Side-chain swaps in a minibinder against a DUF1330 protein

The target was a bacterial protein containing a DUF1330 domain.

Target sequence: MVEKYVDPTRDAFRTFRSLTSESEIHMLNLIRLRHSALYPEGHERHGQVVSSEDAYRAYGEESRPILKLVGGSIVYSANFELVLIGPESEHWDIVFIAQYPSTDAFVSMVKNPDYQKAVVHRQAAVCTSRLIRLSPKKAGDLFG

Starting binder, a 64-residue minibinder: DEEEDEEDDAFFLLYEIFRLMMKRAESGGGSSDRDKALFAIFQQFLSGDASKEDAKKAIAKARQ

Predicted starting complex, target first:
């Protein structure tokens, strides 16, 4: 069975809010795409041949104005190549980190109705994912 | 906290609708009236034209 982690749970979201911070947060995204995009019945793209890469791009383009509105931005992007240490079958398709000026900025974005319209594309594109909250710190010269 | 929980109810109701729409699409869901109605209620809920009760009814009906 394939584990599907696409949406936050209520408990995880409550914990996320309880880590109240006025400081910047980073959200690490690890995305595994579907073989091909799968749009729900009723959506204009339902039944069309759409790649998951194109569906995820549509999510990015439609959500970008809301990301900007709340003061967020992409601060790290990379191509996935290999899990050197980990489960043998583990792989990802998209890896990036978005920054937000505060916890409330992230919450405002995800509750925005225009953002939620864009989420249809993310649902169509994503097989499974991780969304990991981090508090950034100054990089040192030691591991960790 | 109570106001935060009620705002979250609407947010998680949206994700319940998403989960149901995608589960039906993944199982090869056809052009059923229920599937189209579920997407329509999603759109209406986002626009403020449908209530939480309307969305809950649509979810329950789609699960039958």
């Amino acid at each position: 069975m394939v584990e599907k982690y696409v949406d936050p749970t209520r408990d995880a979201f409550r914990t996320f809010r309880s880590l109240t911070s006025e400081s910047e947060i980073h959200m690490l995204n690890l995305i595994r795409l579907r073989h091909s995009a799968l749009y729900p019945e009723g959506h204009e793209r339902h039944g069309q041949v759409v790649s998951s890469e194109d569906a995820y791009r549509a999510y990015g383009e439609e959500s970008r104005p809301i990301l900007k509105l709340v003061g967020g931005s992409i601060v790290y992007s990379a191509n996935f190549e290999l899990v050197l240490i980990g489960p043998e079958s583990e792989h990802w398709d998209i890896v990036f980190i978005a920054q937000y000026p505060s916890t409330d900025a992230f919450v405002s974005m995800v509750k925005n109705p225009d953002y939620q319209k864009a989420v249809v594309h993310r649902q169509a594109a994503v097989c499974t994912s991780r969304l990991i909250r981090l508090s950034p710190k100054k990089a040192g010269d030691l591991f960790g | 906290d109570e106001e935060e929980d009620e705002e979250d109810d609407a947010f998680f109701l949206l994700y319940e609708i998403f989960r149901l729409m995608m589960k039906r699409a993944e199982s090869g869901g056809g052009s059923s009236d229920r599937d189209k109605a579920l997407f329509a209620i999603f759109q209406q809920f986002l626009s403020g034209d449908a209530s939480k009760e309307d969305a809950k009814k649509a979810i329950a009906k789609a699960r039958q």

The site combined target helices, bearing Arg10 to Arg17 and Val110 to Ala124, with loops around Pro8 and from Leu38 to His43. All structures and effects on binding came from computation, not measurement. Each round altered the running best, initially the starting binder.

1. The first round swapped binder tyrosine 15 to alanine, phenylalanine 18 to methionine, glutamate 26 to serine and leucine 46 to tryptophan. On the target, Tyr15 had touched Asp7 and Gln116; Phe18, Val119, Val120 and Gln123; Glu26, Lys4, Arg34 and Leu38; and Leu46, Gln116 and Lys117. Predicted association deteriorated sharply. Ala15 made no steady contact, Met18 lost Val119 and Ser26 lacked the glutamate's salt bridges, while Trp46 kept the leucine's partners. Lost packing and charge pairing probably both contributed.

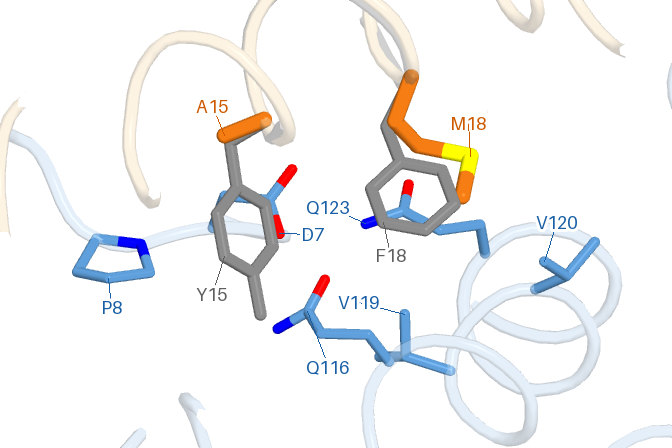
Phenylalanine 18 to methionine and tyrosine 15 to alanine near target Asp7, Gln116 and Val119, with old side chains gray, new ones orange and target residues blue. Dashes in these pictures mark polar contacts in a single prediction; the text counts only contacts that most of the models share.

2. Binder phenylalanine 12 to methionine accompanied alanine 25 to methionine. Phe12 had lain against target Pro8, Thr9, Arg10 and Phe13, and Ala25 against Leu38. This binder was predicted to underperform the running best by far, and could not be placed reliably. Losing the flat ring or crowding Leu38 might have been responsible.

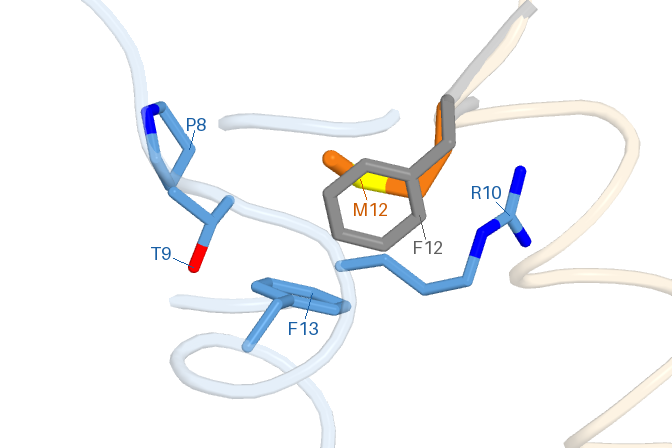
Phenylalanine 12 to methionine beside target Pro8, Thr9, Arg10 and Phe13.

3. The binder's swaps were aspartate 1 to serine, phenylalanine 11 to methionine, tyrosine 15 to leucine and serine 31 to aspartate. Asp1 had no steady partner. Phe11 had touched target Pro8, Phe13, Val110 and Lys111, Tyr15 had hydrogen-bonded to Gln116, and Ser31 to Glu41. The prediction was essentially no change, so the starting binder stayed. Met11 retained target Phe13 and Val110, Leu15 met Asp7 and Pro8, and Asp31 lost Glu41. New contacts elsewhere, including a salt bridge from binder Asp5 to target Arg14, may have offset the losses.

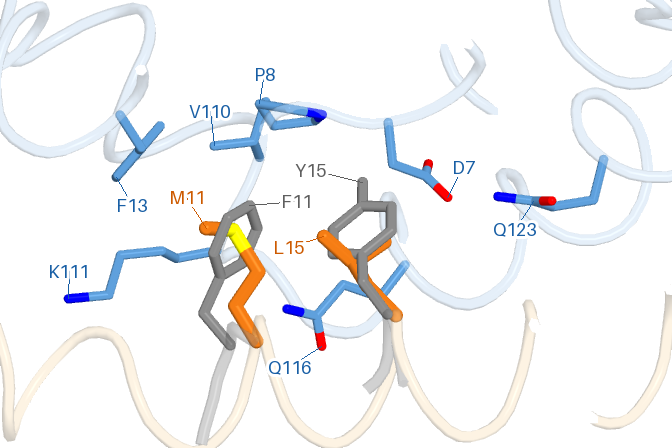
Phenylalanine 11 to methionine and tyrosine 15 to leucine among target Asp7, Pro8, Phe13 and Val110.

4. Binder aspartate 9, leucine 14 and phenylalanine 18 each went to asparagine, and aspartate 35 to histidine. Their target partners had been, respectively, Arg10 (a salt bridge), Gln116, the patch around Val120, and Glu41. The swaps severely compromised predicted affinity, leaving no trustworthy binding arrangement. Removing a charge pair and nonpolar surface together was a plausible cause.

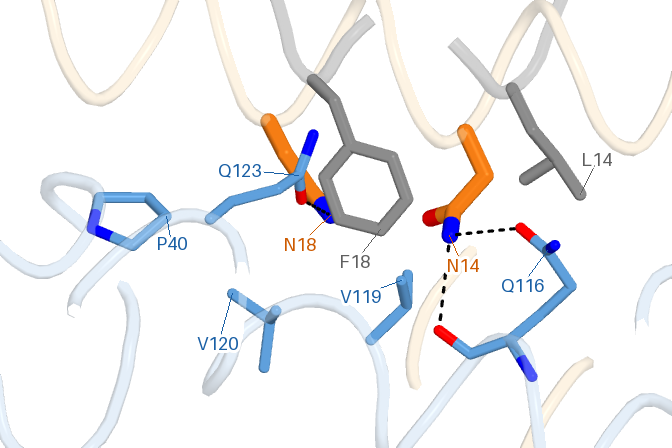
Phenylalanine 18 and leucine 14 to asparagine near target Gln116, Val119, Val120 and Gln123.

5. This round changed binder glutamate 4 to isoleucine, aspartate 8 to valine, glycine 30 to serine and lysine 36 to tyrosine. Glu4 and Asp8 had paired with target Arg17, and Asp8 also with Lys111; Lys36 had rested on Glu41, which Gly30 only grazed. The set was strongly unfavorable for predicted binding, and the model settled on no clear complex. Stripping acids from a positively charged patch probably hurt.

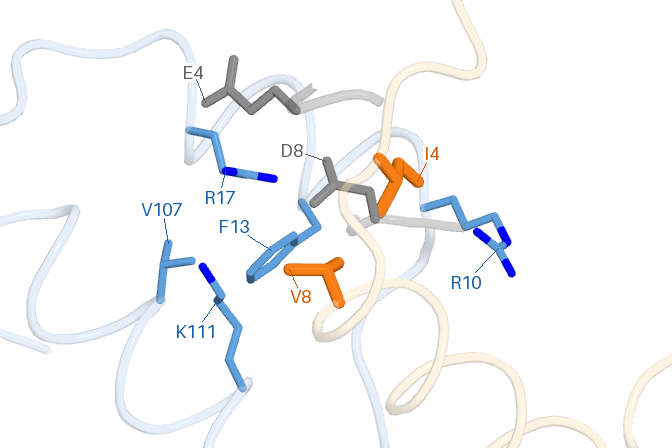
Aspartate 8 to valine and glutamate 4 to isoleucine facing target Phe13, Arg17 and Lys111.

6. In the binder's second helix, phenylalanine 39 went to methionine and phenylalanine 42 to glutamine. Phe39 had covered target Pro40, Gly42 and His43, and Phe42 had met Val120. Modelled association weakened greatly. Met39 lost Pro40 and Gln42 had no steady partner, suggesting that flexible or polar side chains replaced the rings poorly on these nonpolar surfaces.

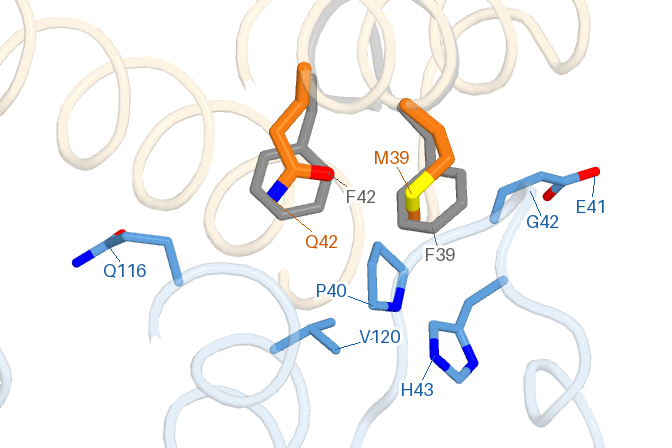
Phenylalanine 39 to methionine and phenylalanine 42 to glutamine near target Pro40, Gly42, His43 and Val120.

7. The binder received glutamate 7 to asparagine, phenylalanine 12 to glutamate, leucine 14 to threonine and aspartate 35 to lysine. Glu7 had brushed target Lys111, Phe12 had covered Pro8 to Phe13, Leu14 had touched Gln116, and Asp35 Glu41. The variant was predicted to trail the running best badly, with its placement unresolved. As in round 2, losing the Phe12 ring was a candidate explanation.

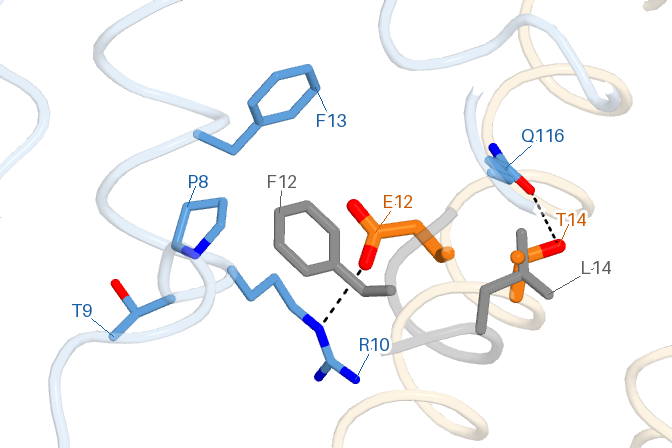
Phenylalanine 12 to glutamate and leucine 14 to threonine near target Pro8, Arg10, Phe13 and Gln116.

8. Binder aspartate 8 to glutamate was paired with alanine 25 to histidine. Asp8 had sat on target Phe13 while bridging Arg17 and Lys111, and Ala25 had touched Leu38. The computed result was a large regression, without a dependable structure. Since the charge was preserved, either the acid's length mattered or position 25 had little room.

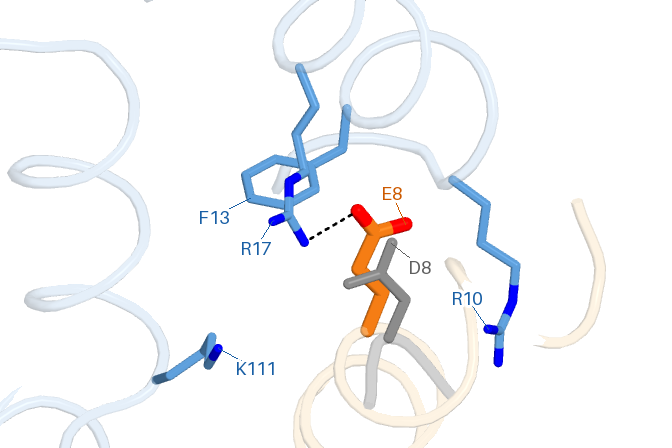
Aspartate 8 to glutamate among target Arg10, Phe13, Arg17 and Lys111.

9. Binder aspartate 8 to arginine came with tyrosine 15 to serine, replacing partners of target Arg17 and Lys111, and of Asp7 and Gln116, respectively. Predicted affinity fell steeply, and no convincing complex emerged. Arginine would be expected to repel the basic patch, while serine, like alanine earlier, was probably too short to pack.

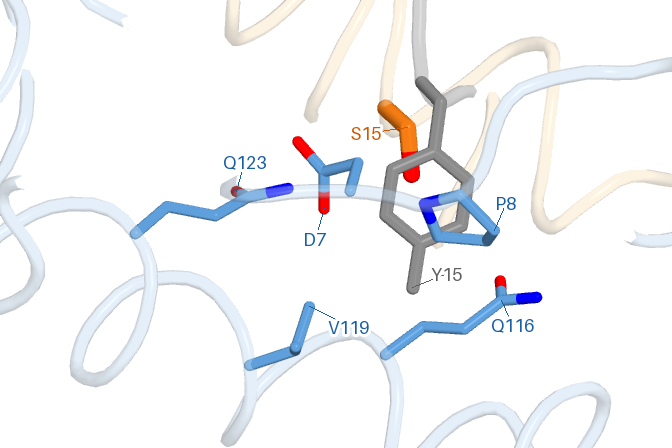
Tyrosine 15 to serine near target Asp7, Pro8 and Gln116.

10. The swaps were binder lysine 36 to arginine and phenylalanine 39 to histidine. Lys36 had leaned on target Glu41, and Phe39 on Pro40, Gly42 and His43. The pair was highly unfavorable for modelled binding. Arg36 hardly reached Glu41, and His39 hydrogen-bonded to the Gly42 backbone but lost Pro40 and His43. The new bond apparently did not repay the lost packing.

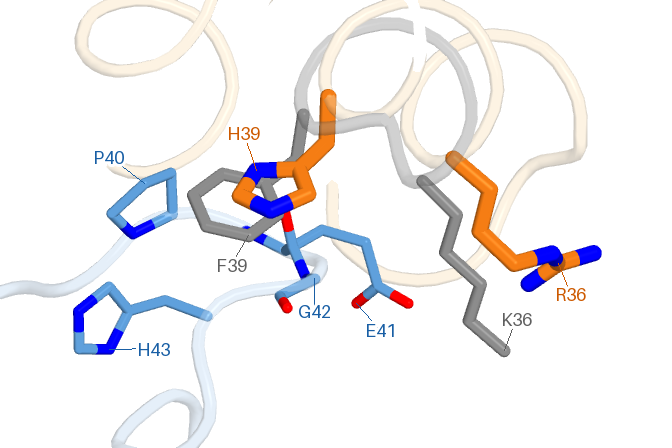
Phenylalanine 39 to histidine and lysine 36 to arginine along target Pro40, Glu41, Gly42 and His43.

11. Binder phenylalanine 18 went to threonine and aspartate 35 to tyrosine. Phe18 had contacted target Val119, Val120 and Gln123, and Asp35 had contacted Glu41. Predicted association deteriorated, though less than in the preceding round. Thr18 hydrogen-bonded to Gln123 but left the valines, and Tyr35 only skimmed Glu41. New packing elsewhere, including binder Met22 on target Pro40, perhaps cushioned the loss.

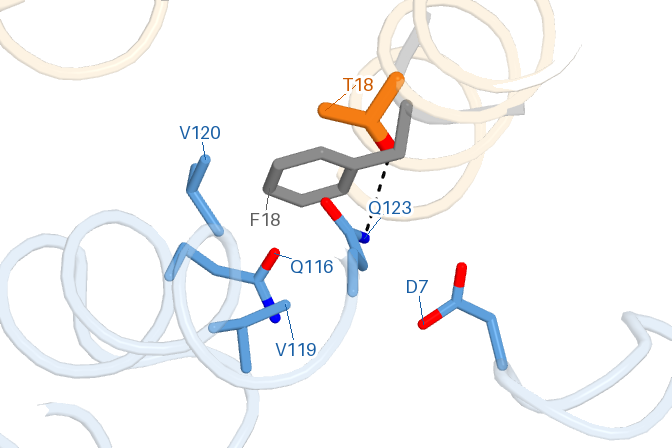
Phenylalanine 18 to threonine beside target Val119, Val120 and Gln123.

12. This round combined binder glutamate 7 to glutamine, phenylalanine 11 to methionine, phenylalanine 39 to leucine and phenylalanine 42 to lysine. Glu7 had been marginally near target Lys111, while the rings had covered the surfaces around Phe13, Pro40 and Val120, respectively. The binder fell far short of the running best in the prediction, and its position was uncertain. Met11 had been tolerated in round 3, so suspicion fell mainly on positions 39 and 42.

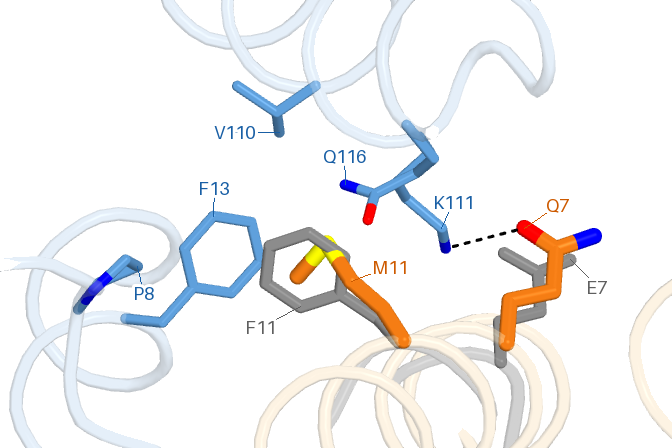
Phenylalanine 11 to methionine and glutamate 7 to glutamine near target Pro8, Phe13, Val110 and Lys111.

13. Binder tyrosine 15 and phenylalanine 18 both went to leucine. Tyr15 had touched target Asp7 and Gln116, and Phe18 had touched Val119, Val120 and Gln123. The prediction was an improvement, and this design became the running best. Leu15 packed against Asp7 and Pro8, while Leu18 made only light contact. Binder Arg19 gained a salt bridge to target Asp7 and a hydrogen bond to the Pro8 backbone, although binder Glu4 lost Arg17. The smaller nonpolar pair may have let the helix reseat; Leu15 had brought no net gain in round 3's combination.

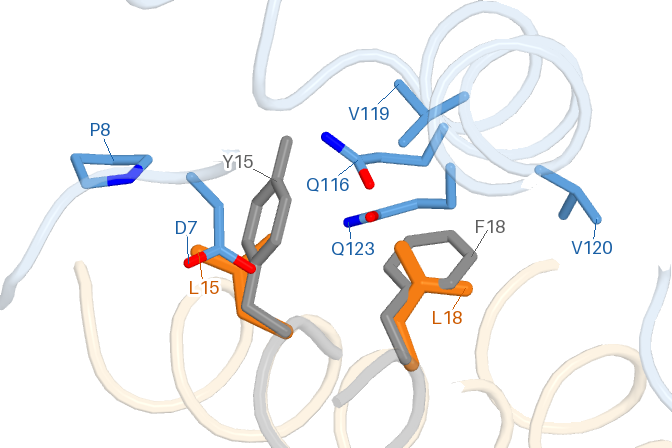
Tyrosine 15 and phenylalanine 18 to leucine near target Asp7, Pro8, Val120 and Gln123.

14. On that leucine-bearing binder, the swaps were leucine 14 to alanine, glycine 29 to isoleucine, serine 32 to threonine and aspartate 35 to asparagine. Leu14 had touched target Gln116, Gly29 and Ser32 had no steady partners, and Asp35 had sat close to the like-charged Glu41. The swaps boosted predicted affinity and were all carried forward. Thr32 and Asn35 each packed against and hydrogen-bonded to Glu41, whereas Ala14 scarcely met Gln116 and Ile29 made no steady contact. Replacing repulsion with hydrogen bonds was the likeliest reason, although no swap was tested alone.

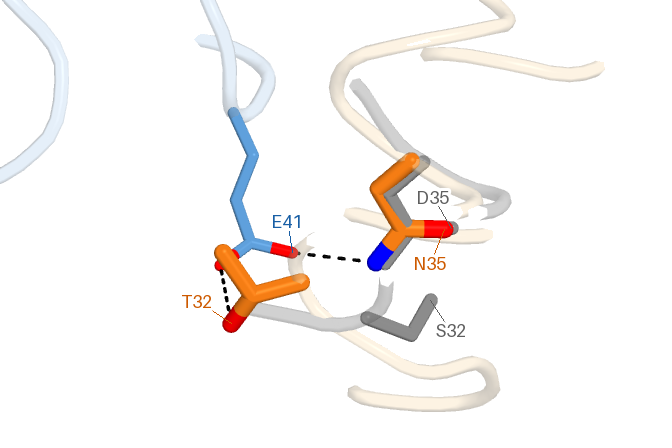
Aspartate 35 to asparagine and serine 32 to threonine beside target Glu41.

15. The new running best received glutamate 7 to alanine, leucine 18 to asparagine, arginine 19 to tyrosine and lysine 36 to phenylalanine. Glu7 had made a backbone hydrogen bond to target Lys111, Leu18 had touched Gln123, Arg19 had held Asp7 and Pro8, and Lys36 had met Glu41. The combination was very unfavorable for computed binding. Ala7, Asn18 and Phe36 kept those partners, but Tyr19 had none, pointing to the loss of arginine's charge and hydrogen bonding.

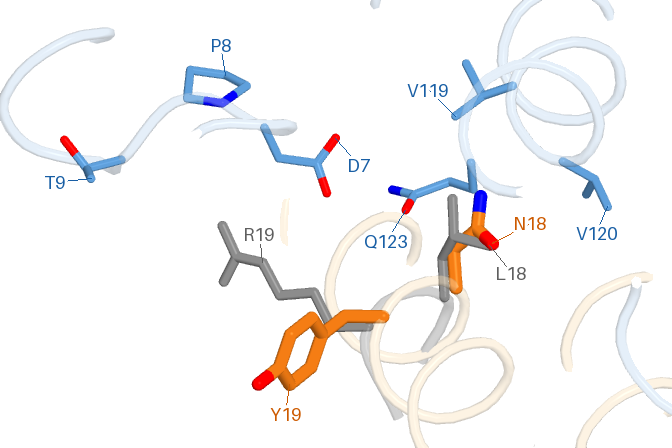
Leucine 18 to asparagine and arginine 19 to tyrosine near target Asp7, Pro8 and Gln123.

16. Binder phenylalanine 12 went to leucine and glutamate 26 to valine. Phe12 had spanned target Thr9, Arg10 and Phe13, and Glu26 had touched Leu38 while pairing with Lys4 and Arg34. Predicted association declined markedly. Leu12 kept only Arg10, Val26 only Leu38, and binder Asp5 lost its hold on target Arg10 and Arg14. Nonpolar character alone apparently could not replace a broad ring and an acid.

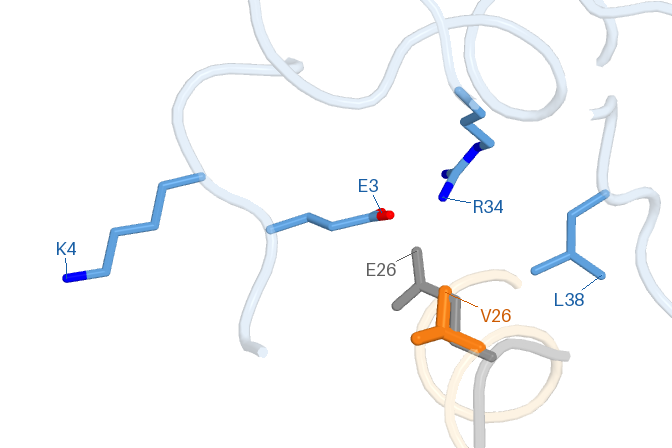
Glutamate 26 to valine near target Lys4, Arg34 and Leu38.

The best design overall came from round 14. It carried Ala14, Leu15, Leu18, Ile29, Thr32 and Asn35, had a confidently modelled interface, and was predicted to bind far better than the start.

Final sequence: DEEEDEEDDAFFLALEILRLMMKRAESGIGSTDRNKALFAIFQQFLSGDASKEDAKKAIAKARQ

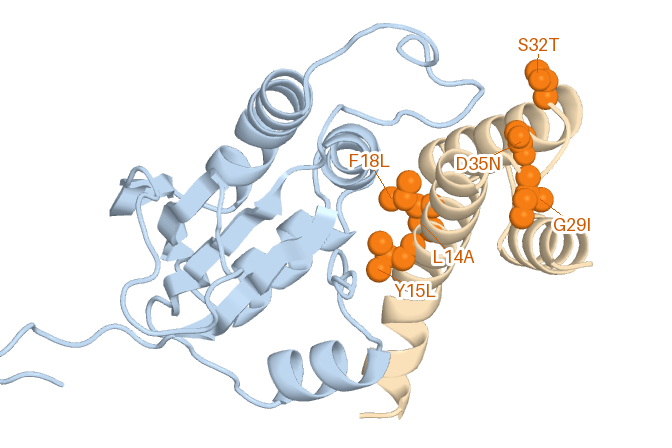
The final complex, with the target pale blue, the binder pale orange and side chains that differ from the start as orange spheres.

Because swaps always came in groups, preferences at single positions remained inferences. The predictions favored binder acids facing the target's basic residues: Asp5 at Arg14, Asp8 at Arg17 and Lys111, Asp9 at Arg10, and Glu26 at Lys4 and Arg34. Target Asp7 was suited by binder Arg19, and target Glu41 by the neutral hydrogen-bond donors Thr32 and Asn35, with Lys36 alongside.

For packing, the predictions favored binder phenylalanines at 12 against target Phe13, at 39 against Pro40 and at 42 against Val120. Binder position 11 accepted phenylalanine or methionine, positions 15 and 18 did best with leucines, and position 25 with a small alanine. They argued against replacing Asp8, even with glutamate, and against tiny residues at 15, polar ones at 18, bulk at 25, an acid at 35, or trading broad ring contact for a lone hydrogen bond.